# Fitting a minibinder to a four helix bundle protein

The site on this target, a four helix bundle protein, poses a problem of mixed chemistry. Aromatic and aliphatic side chains lie beside acids, bases and the exposed backbone of loops. A binder has to cover the greasy surface while compensating any polar group that it cuts off from water.

The target sequence is: MRSYKDLEIYQLSYDLAVKVHKFTLRLPQYEQYEEGRQVRKSSKGIASCIVEGYGRRKYKADFMKFLTCSHASCDETIVHLNFLKDIHELDIGELNYILEKYDELGRKINKYIQYVEKEWK

The starting design, a 66-residue minibinder with three helices, is: QDLEELAMDLLLLMIQARDEETRAELRAALAELRANPSDPEAVARIRRQLYRIAEASRRDDRERSQ

Backbone model:
Amino acid sequence: MRSYKDLEIYQLSYDLAVKVHKFTLRLPQYEQYEEGRQVRKSSKGIASCIVEGYGRRKYKADFMKFLTCSHASCDETIVHLNFLKDIHELDIGELNYILEKYDELGRKINKYIQYVEKEWK
Amino acid sequence: QDLEELAMDLLLLMIQARDEETRAELRAALAELRANPSDPEAVARIRRQLYRIAEASRRDDRERSQ
């Protein structure tokens, strides 16, 4: 492993943040200052928390803290996406796919948390 | 690379391994590292195992993302 870029949770969080950013640019202009802005921030925050945690990974408490922050940002992203879905009536394949992938990402981050907690001293 | 970082990197690859053979190889490597942290030949071999497995995982992910 050469960097955080080899982490599956980083790769998935980065790819989803790009999809979310592009998706939000197609929302009404006011959303660029409301839910669109919030979800762009929270989705990118997942990836940045993973990177910060990886850099501190030999320190269990630090790594756990940043993985936990990443999971919280994942939950926040899901909340913002559901607001956009309900407010704009976007029950569409693209948004539903993104929501499914965030559920998957959240489960994977949790798996990292559980393994680090159990297996790391 | 720090030995503690090497141990964590083995754990992280183990978490994301897609098959039991790879996971078992990583678990054995982590156990060997913890048992023999001062054996430079063992550490060097484990580091090579890590890089090989990480490279193979990255190649598989690109193929699945297509």

All structures and outcomes here come from computation, and none has been measured. Each variant makes one replacement in the parent sequence, meaning the best design up to that point.

## The aromatic patch and the rim of the site

Q: Binder R34, on helix 2, only grazes target E119 and W120. What does R34L do?

A: Predicted binding is far weaker, and the parent sequence stays. The variant has no reliable placement on the target. Such light contacts do not explain so large a loss, though arginine may supply a useful charge near target E119.

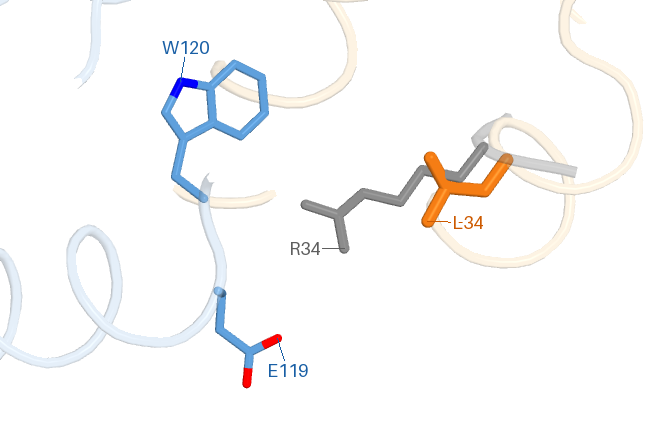
R34L is laid onto the parent's pose near target E119 and W120, with the old side chain gray, the new one orange and target residues blue. In every panel, a dashed line is a polar contact in that particular model; the discussion ignores those that don't recur across predictions.

Q: Binder I15, on helix 1, rests against target K111, Y112 and Y115 and makes a backbone hydrogen bond to K111. How does I15P fare?

A: It gives stronger predicted binding and enters the parent sequence. Proline keeps the hydrogen bond and the tyrosine contacts, while binder L11 and L12 gain backbone hydrogen bonds to target Y115 and Y112, respectively. Proline cannot donate a helical hydrogen bond, so near this helix's end it may free neighboring carbonyls for the target.

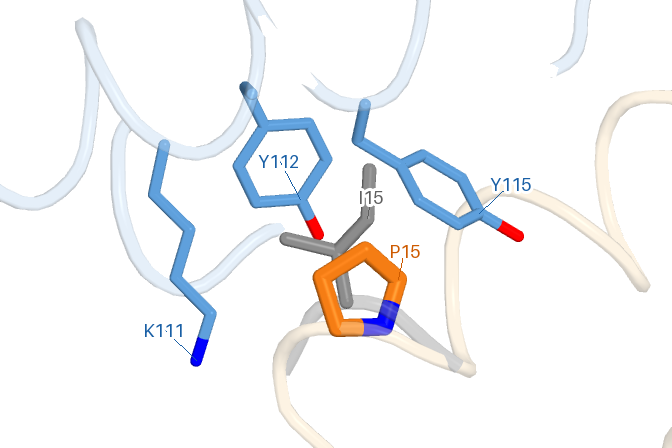
I15P is shown with target K111, Y112 and Y115.

Q: Binder S65, at the end of helix 3, has no consistent contact with the target. What follows from S65N?

A: Predicted binding is about the same, so serine stays. Asparagine just brushes target L12, D15 and K101, probably too lightly for an exchange of small polar groups to matter.

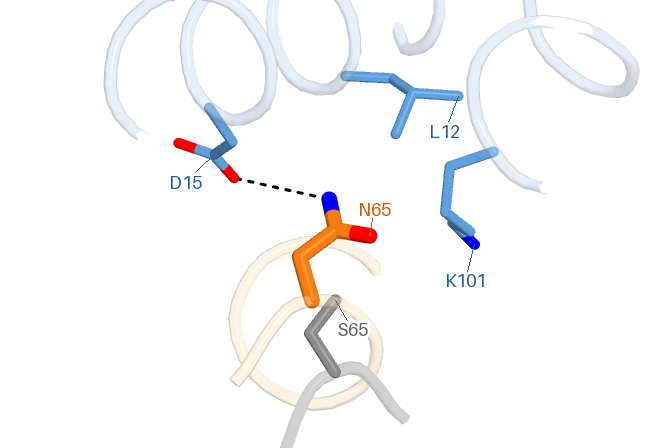
S65N is shown with target L12, D15 and K101.

Q: Binder R18, in the loop after helix 1, forms a salt bridge with target E8 but also lies near positive target K108. What happens with R18N?

A: There is little change in predicted binding, and the replacement is not kept. Asparagine makes no lasting contact with the target. Losing an attraction together with a repulsion may leave the balance even.

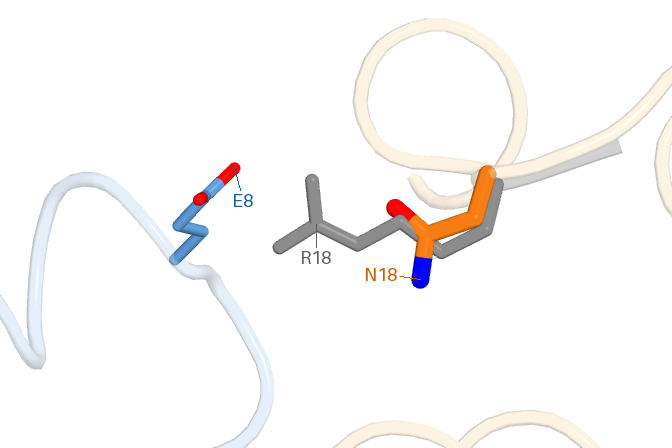
R18N appears beside target E8.

## The target's N-terminal segment

Q: Binder Q16, on helix 1, lies against target E8 and hydrogen bonds to target Y112 and the backbone of target D6 and E8. What does Q16E do?

A: Predicted binding becomes far weaker, so glutamine remains. Glutamate still bonds to target Y112 and the E8 backbone, but loses the D6 bond and brings its charge close to acidic E8. The likely lesson is that similar shape is insufficient: an amide can donate a hydrogen bond, whereas a carboxylate only accepts.

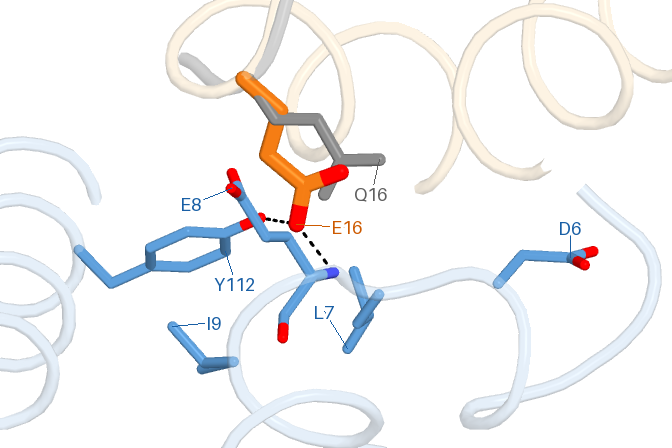
Q16E is shown with target D6, L7, E8, I9 and Y112.

Q: Binder L50, on helix 3, touches target M1, and their backbones share a hydrogen bond. How does L50N compare?

A: Predicted binding is stronger, and N50 is carried forward. Asparagine preserves those interactions and adds a hydrogen bond to the backbone of target M1. Elsewhere, binder M14 meets target Y115. A short amide plausibly suits a chain end whose backbone groups lack helical partners.

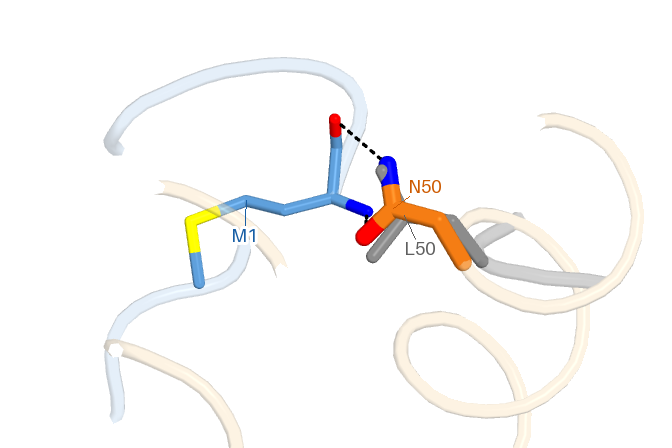
L50N appears beside target M1.

Q: Binder R58, on helix 3, forms a salt bridge with target D6. What comes of R58I?

A: Predicted binding holds roughly steady, and the parent sequence retains arginine. Isoleucine leans on target D6 in place of the ionic pairing. Water competes for surface charges, which may explain why this bridge is replaceable.

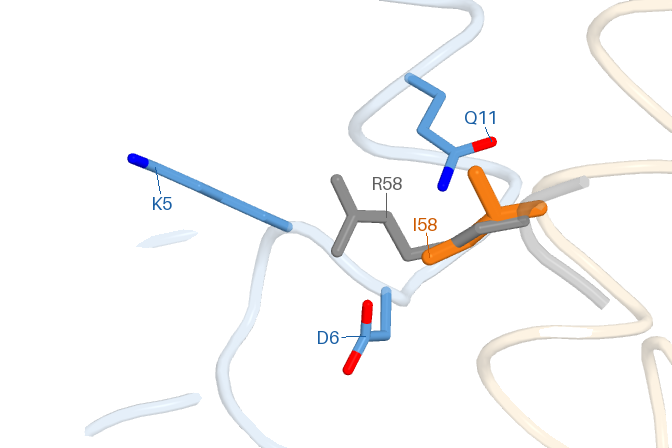
R58I is shown with target K5, D6 and Q11.

## The central pocket and its polar edge

Q: Binder L12, on helix 1, nestles among target M1, Y54, F63, Y112 and W120. What is the effect of L12K?

A: The variant has far weaker predicted binding and is set aside. No dependable arrangement of the complex emerges. Lysine would presumably have to shed water from its charged tip to enter this largely nonpolar pocket.

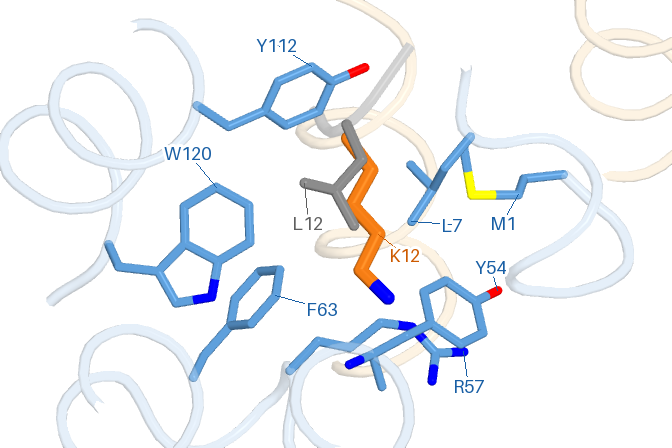
L12K is laid onto the parent's pose among target M1, L7, Y54, R57, F63, Y112 and W120.

Q: The same binder leucine has mostly aromatic neighbors on the target. How does L12H, which introduces a ring, fare?

A: Again predicted binding is far weaker, and leucine stays. The binder's position is uncertain here too. Histidine is flat and polar, so together with the lysine result this suggests that the pocket prefers a nonpolar occupant.

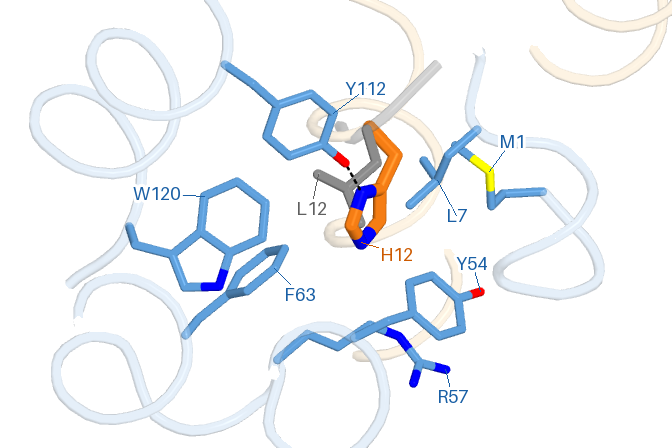
L12H is shown with target M1, L7, Y54, R57, F63, Y112 and W120.

Q: Next to the pocket, binder Q16 hydrogen bonds to target Y112 and the backbone of target D6 and E8. What happens with Q16F?

A: Far weaker predicted binding results, leaving the parent sequence unchanged. The complex cannot be modelled with confidence. Phenylalanine is bulkier and, like glutamate, lacks a side-chain donor, which supports the inference that this position needs the amide's hydrogen bonding.

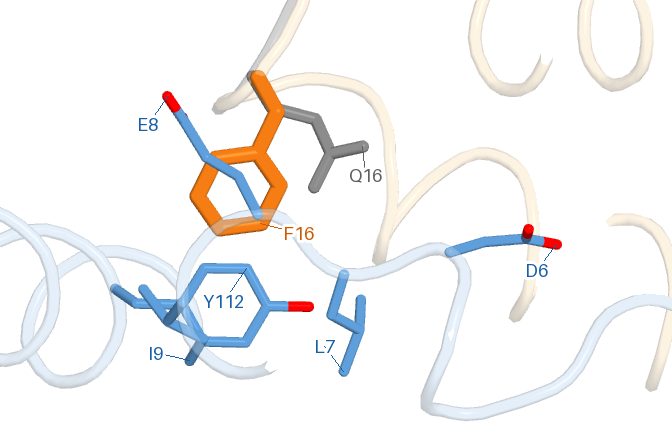
Q16F is shown with target D6, L7, E8, I9 and Y112.

## Where the binder meets the target's chain ends

Q: Binder Y51, on helix 3, lies against target M1 and R2. What does Y51D do?

A: It makes predicted binding far weaker and is dropped. Despite the nearby arginine, aspartate finds no stable partner, and the salt bridges from binder D2 to target K58 and binder E5 to target R57 disappear. Aspartate is probably too short and polar to cover what the ring covers.

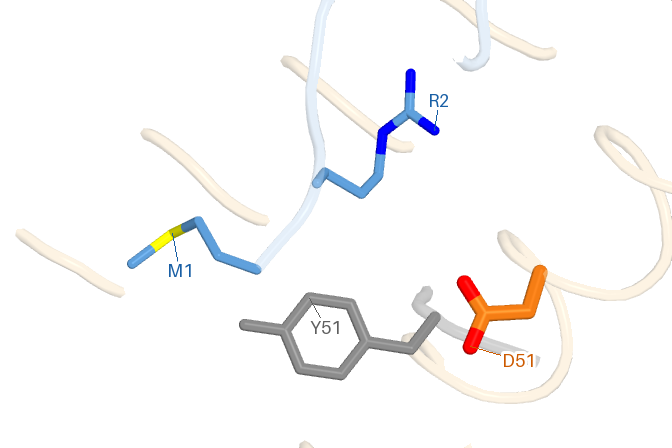
Y51D appears with target M1 and R2.

Q: With binder Y51 still resting on target M1 and R2, how does Y51Q compare?

A: Predicted binding is weaker than the parent's, though the loss is smaller than with aspartate, and tyrosine stays. Glutamine reaches target R2 but loses M1. The series suggests that covering this stretch matters more than offering it an opposite charge.

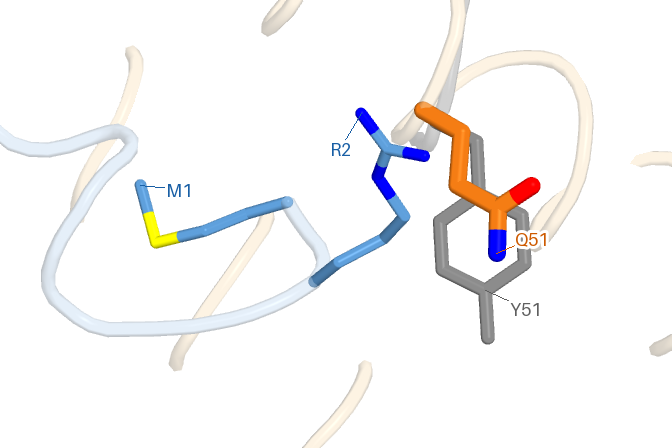
Y51Q appears with target M1 and R2.

Q: Binder M14, on helix 1, touches target Y115. What follows from M14E?

A: Predicted binding turns far weaker, so methionine is retained. Glutamate still touches target Y115 and even hydrogen bonds to it, but binder N50 loses its hydrogen bonding to target M1. The new bond may not repay the cost of drawing a carboxylate partly out of water.

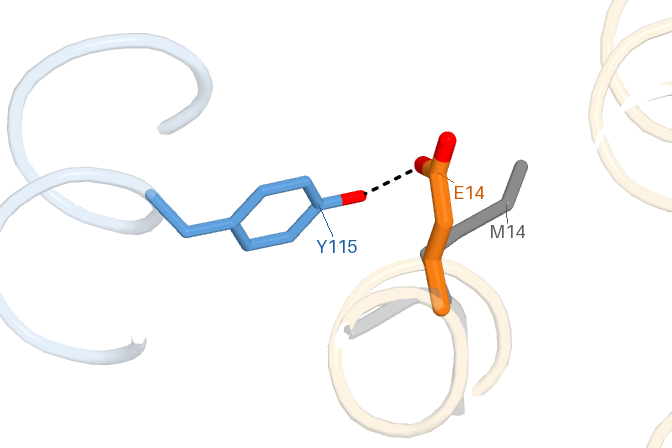
M14E is shown beside target Y115.

Q: Binder A54, on helix 3, sits against target M1 and D6. What is the effect of A54L?

A: Predicted binding is far weaker, and alanine remains. Leucine touches the same residues, but binder N50 and Y51 no longer fit against target M1, and the bond between the N50 and M1 backbones is lost. The larger side chain probably acts as a wedge.

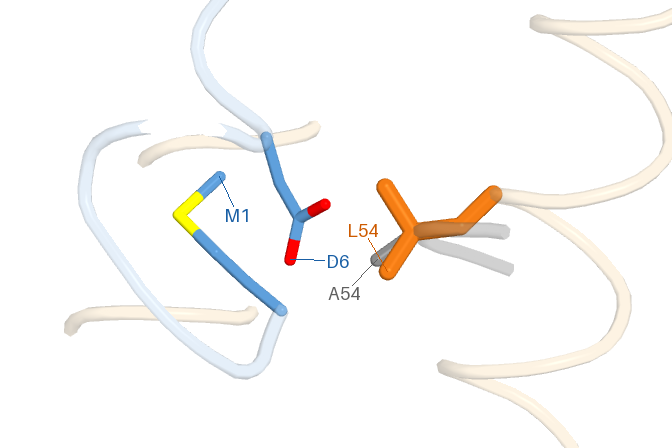
A54L is shown with target M1 and D6.

Q: Binder L11, on helix 1, contacts target Y115 and W120 and makes a backbone hydrogen bond to Y115. How does L11I fare?

A: Stronger predicted binding brings I11 into the parent sequence. The hydrogen bond is gone, but isoleucine spans target Y115, V116, E119 and W120. Binder M14 and R34 also engage target E119, and binder R23 meets target Y115. Moving the branch closer to the backbone seems to improve the fit across this patch.

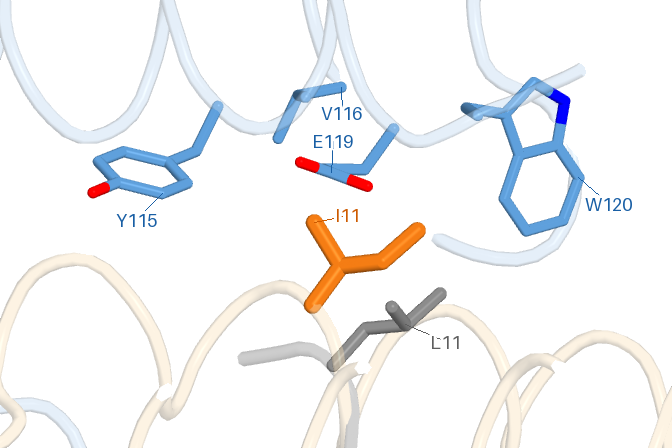
L11I is shown with target Y115, V116, E119 and W120.

Q: Binder N50 touches target M1 and hydrogen bonds to its backbone through side chain and main chain alike. What happens with N50F?

A: Predicted binding is weaker, so asparagine stays. Phenylalanine contacts target M1 without hydrogen bonding to it. Since asparagine also outranks leucine, pairing with this backbone appears more valuable than nonpolar bulk.

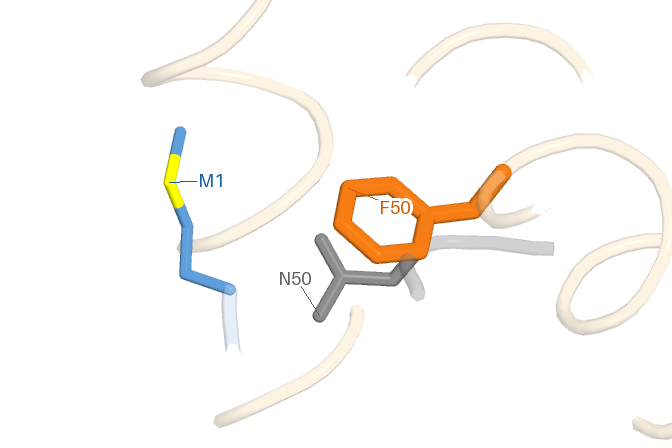
N50F appears beside target M1.

## The charged flanks

Q: Binder D61, on helix 3, has no regular partner on the target. What does D61Y do?

A: Predicted binding grows stronger, and Y61 joins the parent sequence. Tyrosine lies across target E8, Q11 and L12 and hydrogen bonds to target D15. It likely helps by extending the interface, and perhaps by removing a negative charge near an acidic surface.

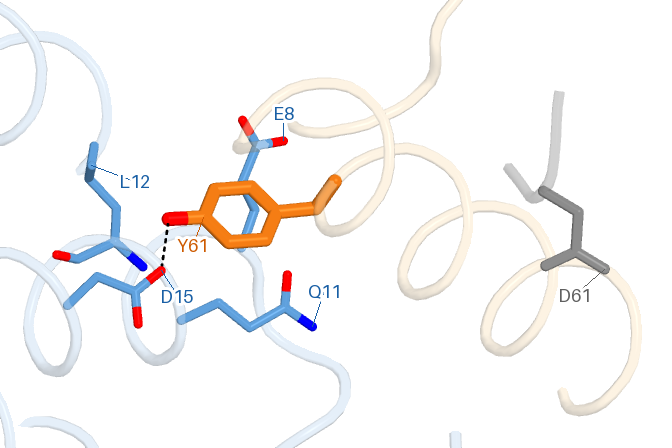
D61Y is shown with target E8, Q11, L12 and D15, with the old binder laid onto the new pose.

Q: Binder P15 contacts target K111, Y112 and Y115, with a backbone hydrogen bond to K111. How does P15D compare?

A: This replacement gives weaker predicted binding and is not kept. Aspartate has the same partners, so local contacts do not explain the loss, although binder R23 parts from target Y115. Proline outranks isoleucine as well, hinting that its effect on backbone shape is what counts.

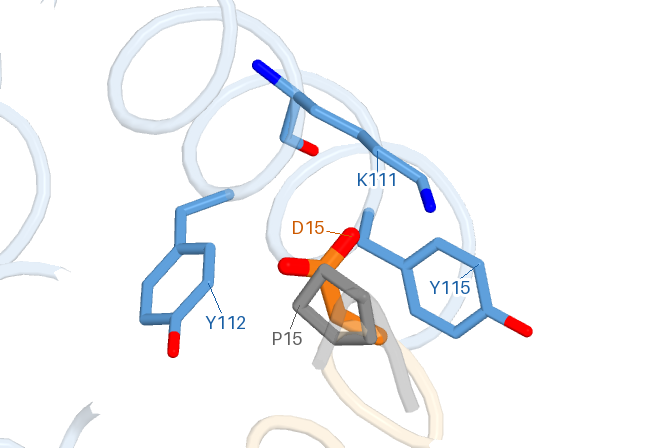
Binder P15D is shown with target K111, Y112 and Y115.

Q: Binder E5, early in helix 1, lies along target R57 and K58 and forms a salt bridge with R57. What comes of E5D?

A: Predicted binding is essentially unchanged, and glutamate stays. The shorter aspartate touches target R57 without the bridge and loses K58. Binder E4 picks up contact with target K58, which may compensate.

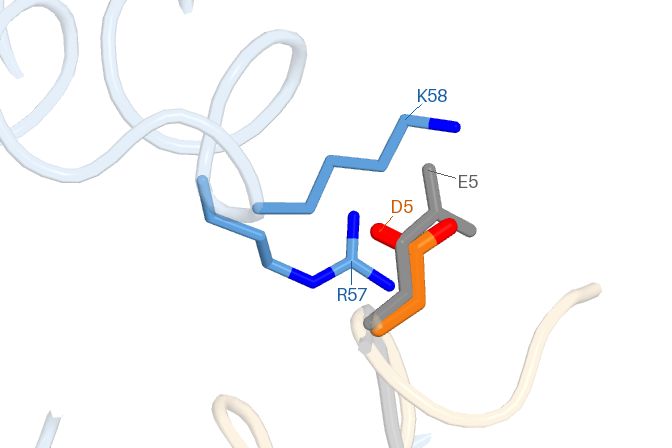
E5D appears with target R57 and K58.

## The whole interface

The best design combines L11I, I15P, L50N and D61Y. Its predicted binding is far stronger than that of the starting design, and its interface is modelled with confidence.

Its sequence is: QDLEELAMDLILLMPQARDEETRAELRAALAELRANPSDPEAVARIRRQNYRIAEASRRDYRERSQ

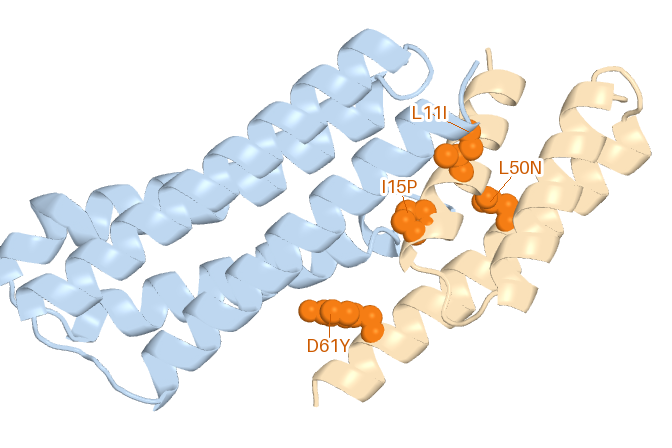
The final complex has the target in pale blue and the binder in pale orange, with side chains that differ from the start as orange spheres.

The predictions favor a nonpolar face on binder helix 1. Binder L12 fills the pocket at target L7, Y54 and F63, while binder M8, I11 and M14 cover the region around target Y115, V116 and W120. Proline is the preferred residue of those tried at binder position 15, followed at 16 by a neutral amide that pairs with the target's backbone. Binder D9 bonds to target Y54 and R57, although no variant tests it.

On binder helix 3, they favor a short amide at 50 for the backbone of target M1, an aromatic ring at 51, a small side chain at 54 and a tyrosine at 61 that reaches target D15. On helix 2, arginine is much preferred to leucine at 34.

The replacements to avoid, by these predictions, put polar or charged groups at binder position 12, acids at 14, 15, 16 or 51, or nonpolar bulk at 16, 50 or 54. Binder positions 5, 18, 58 and 65 tolerate the changes tried, which suggests that this target rewards close fit and satisfied backbone groups more than salt bridges at its rim.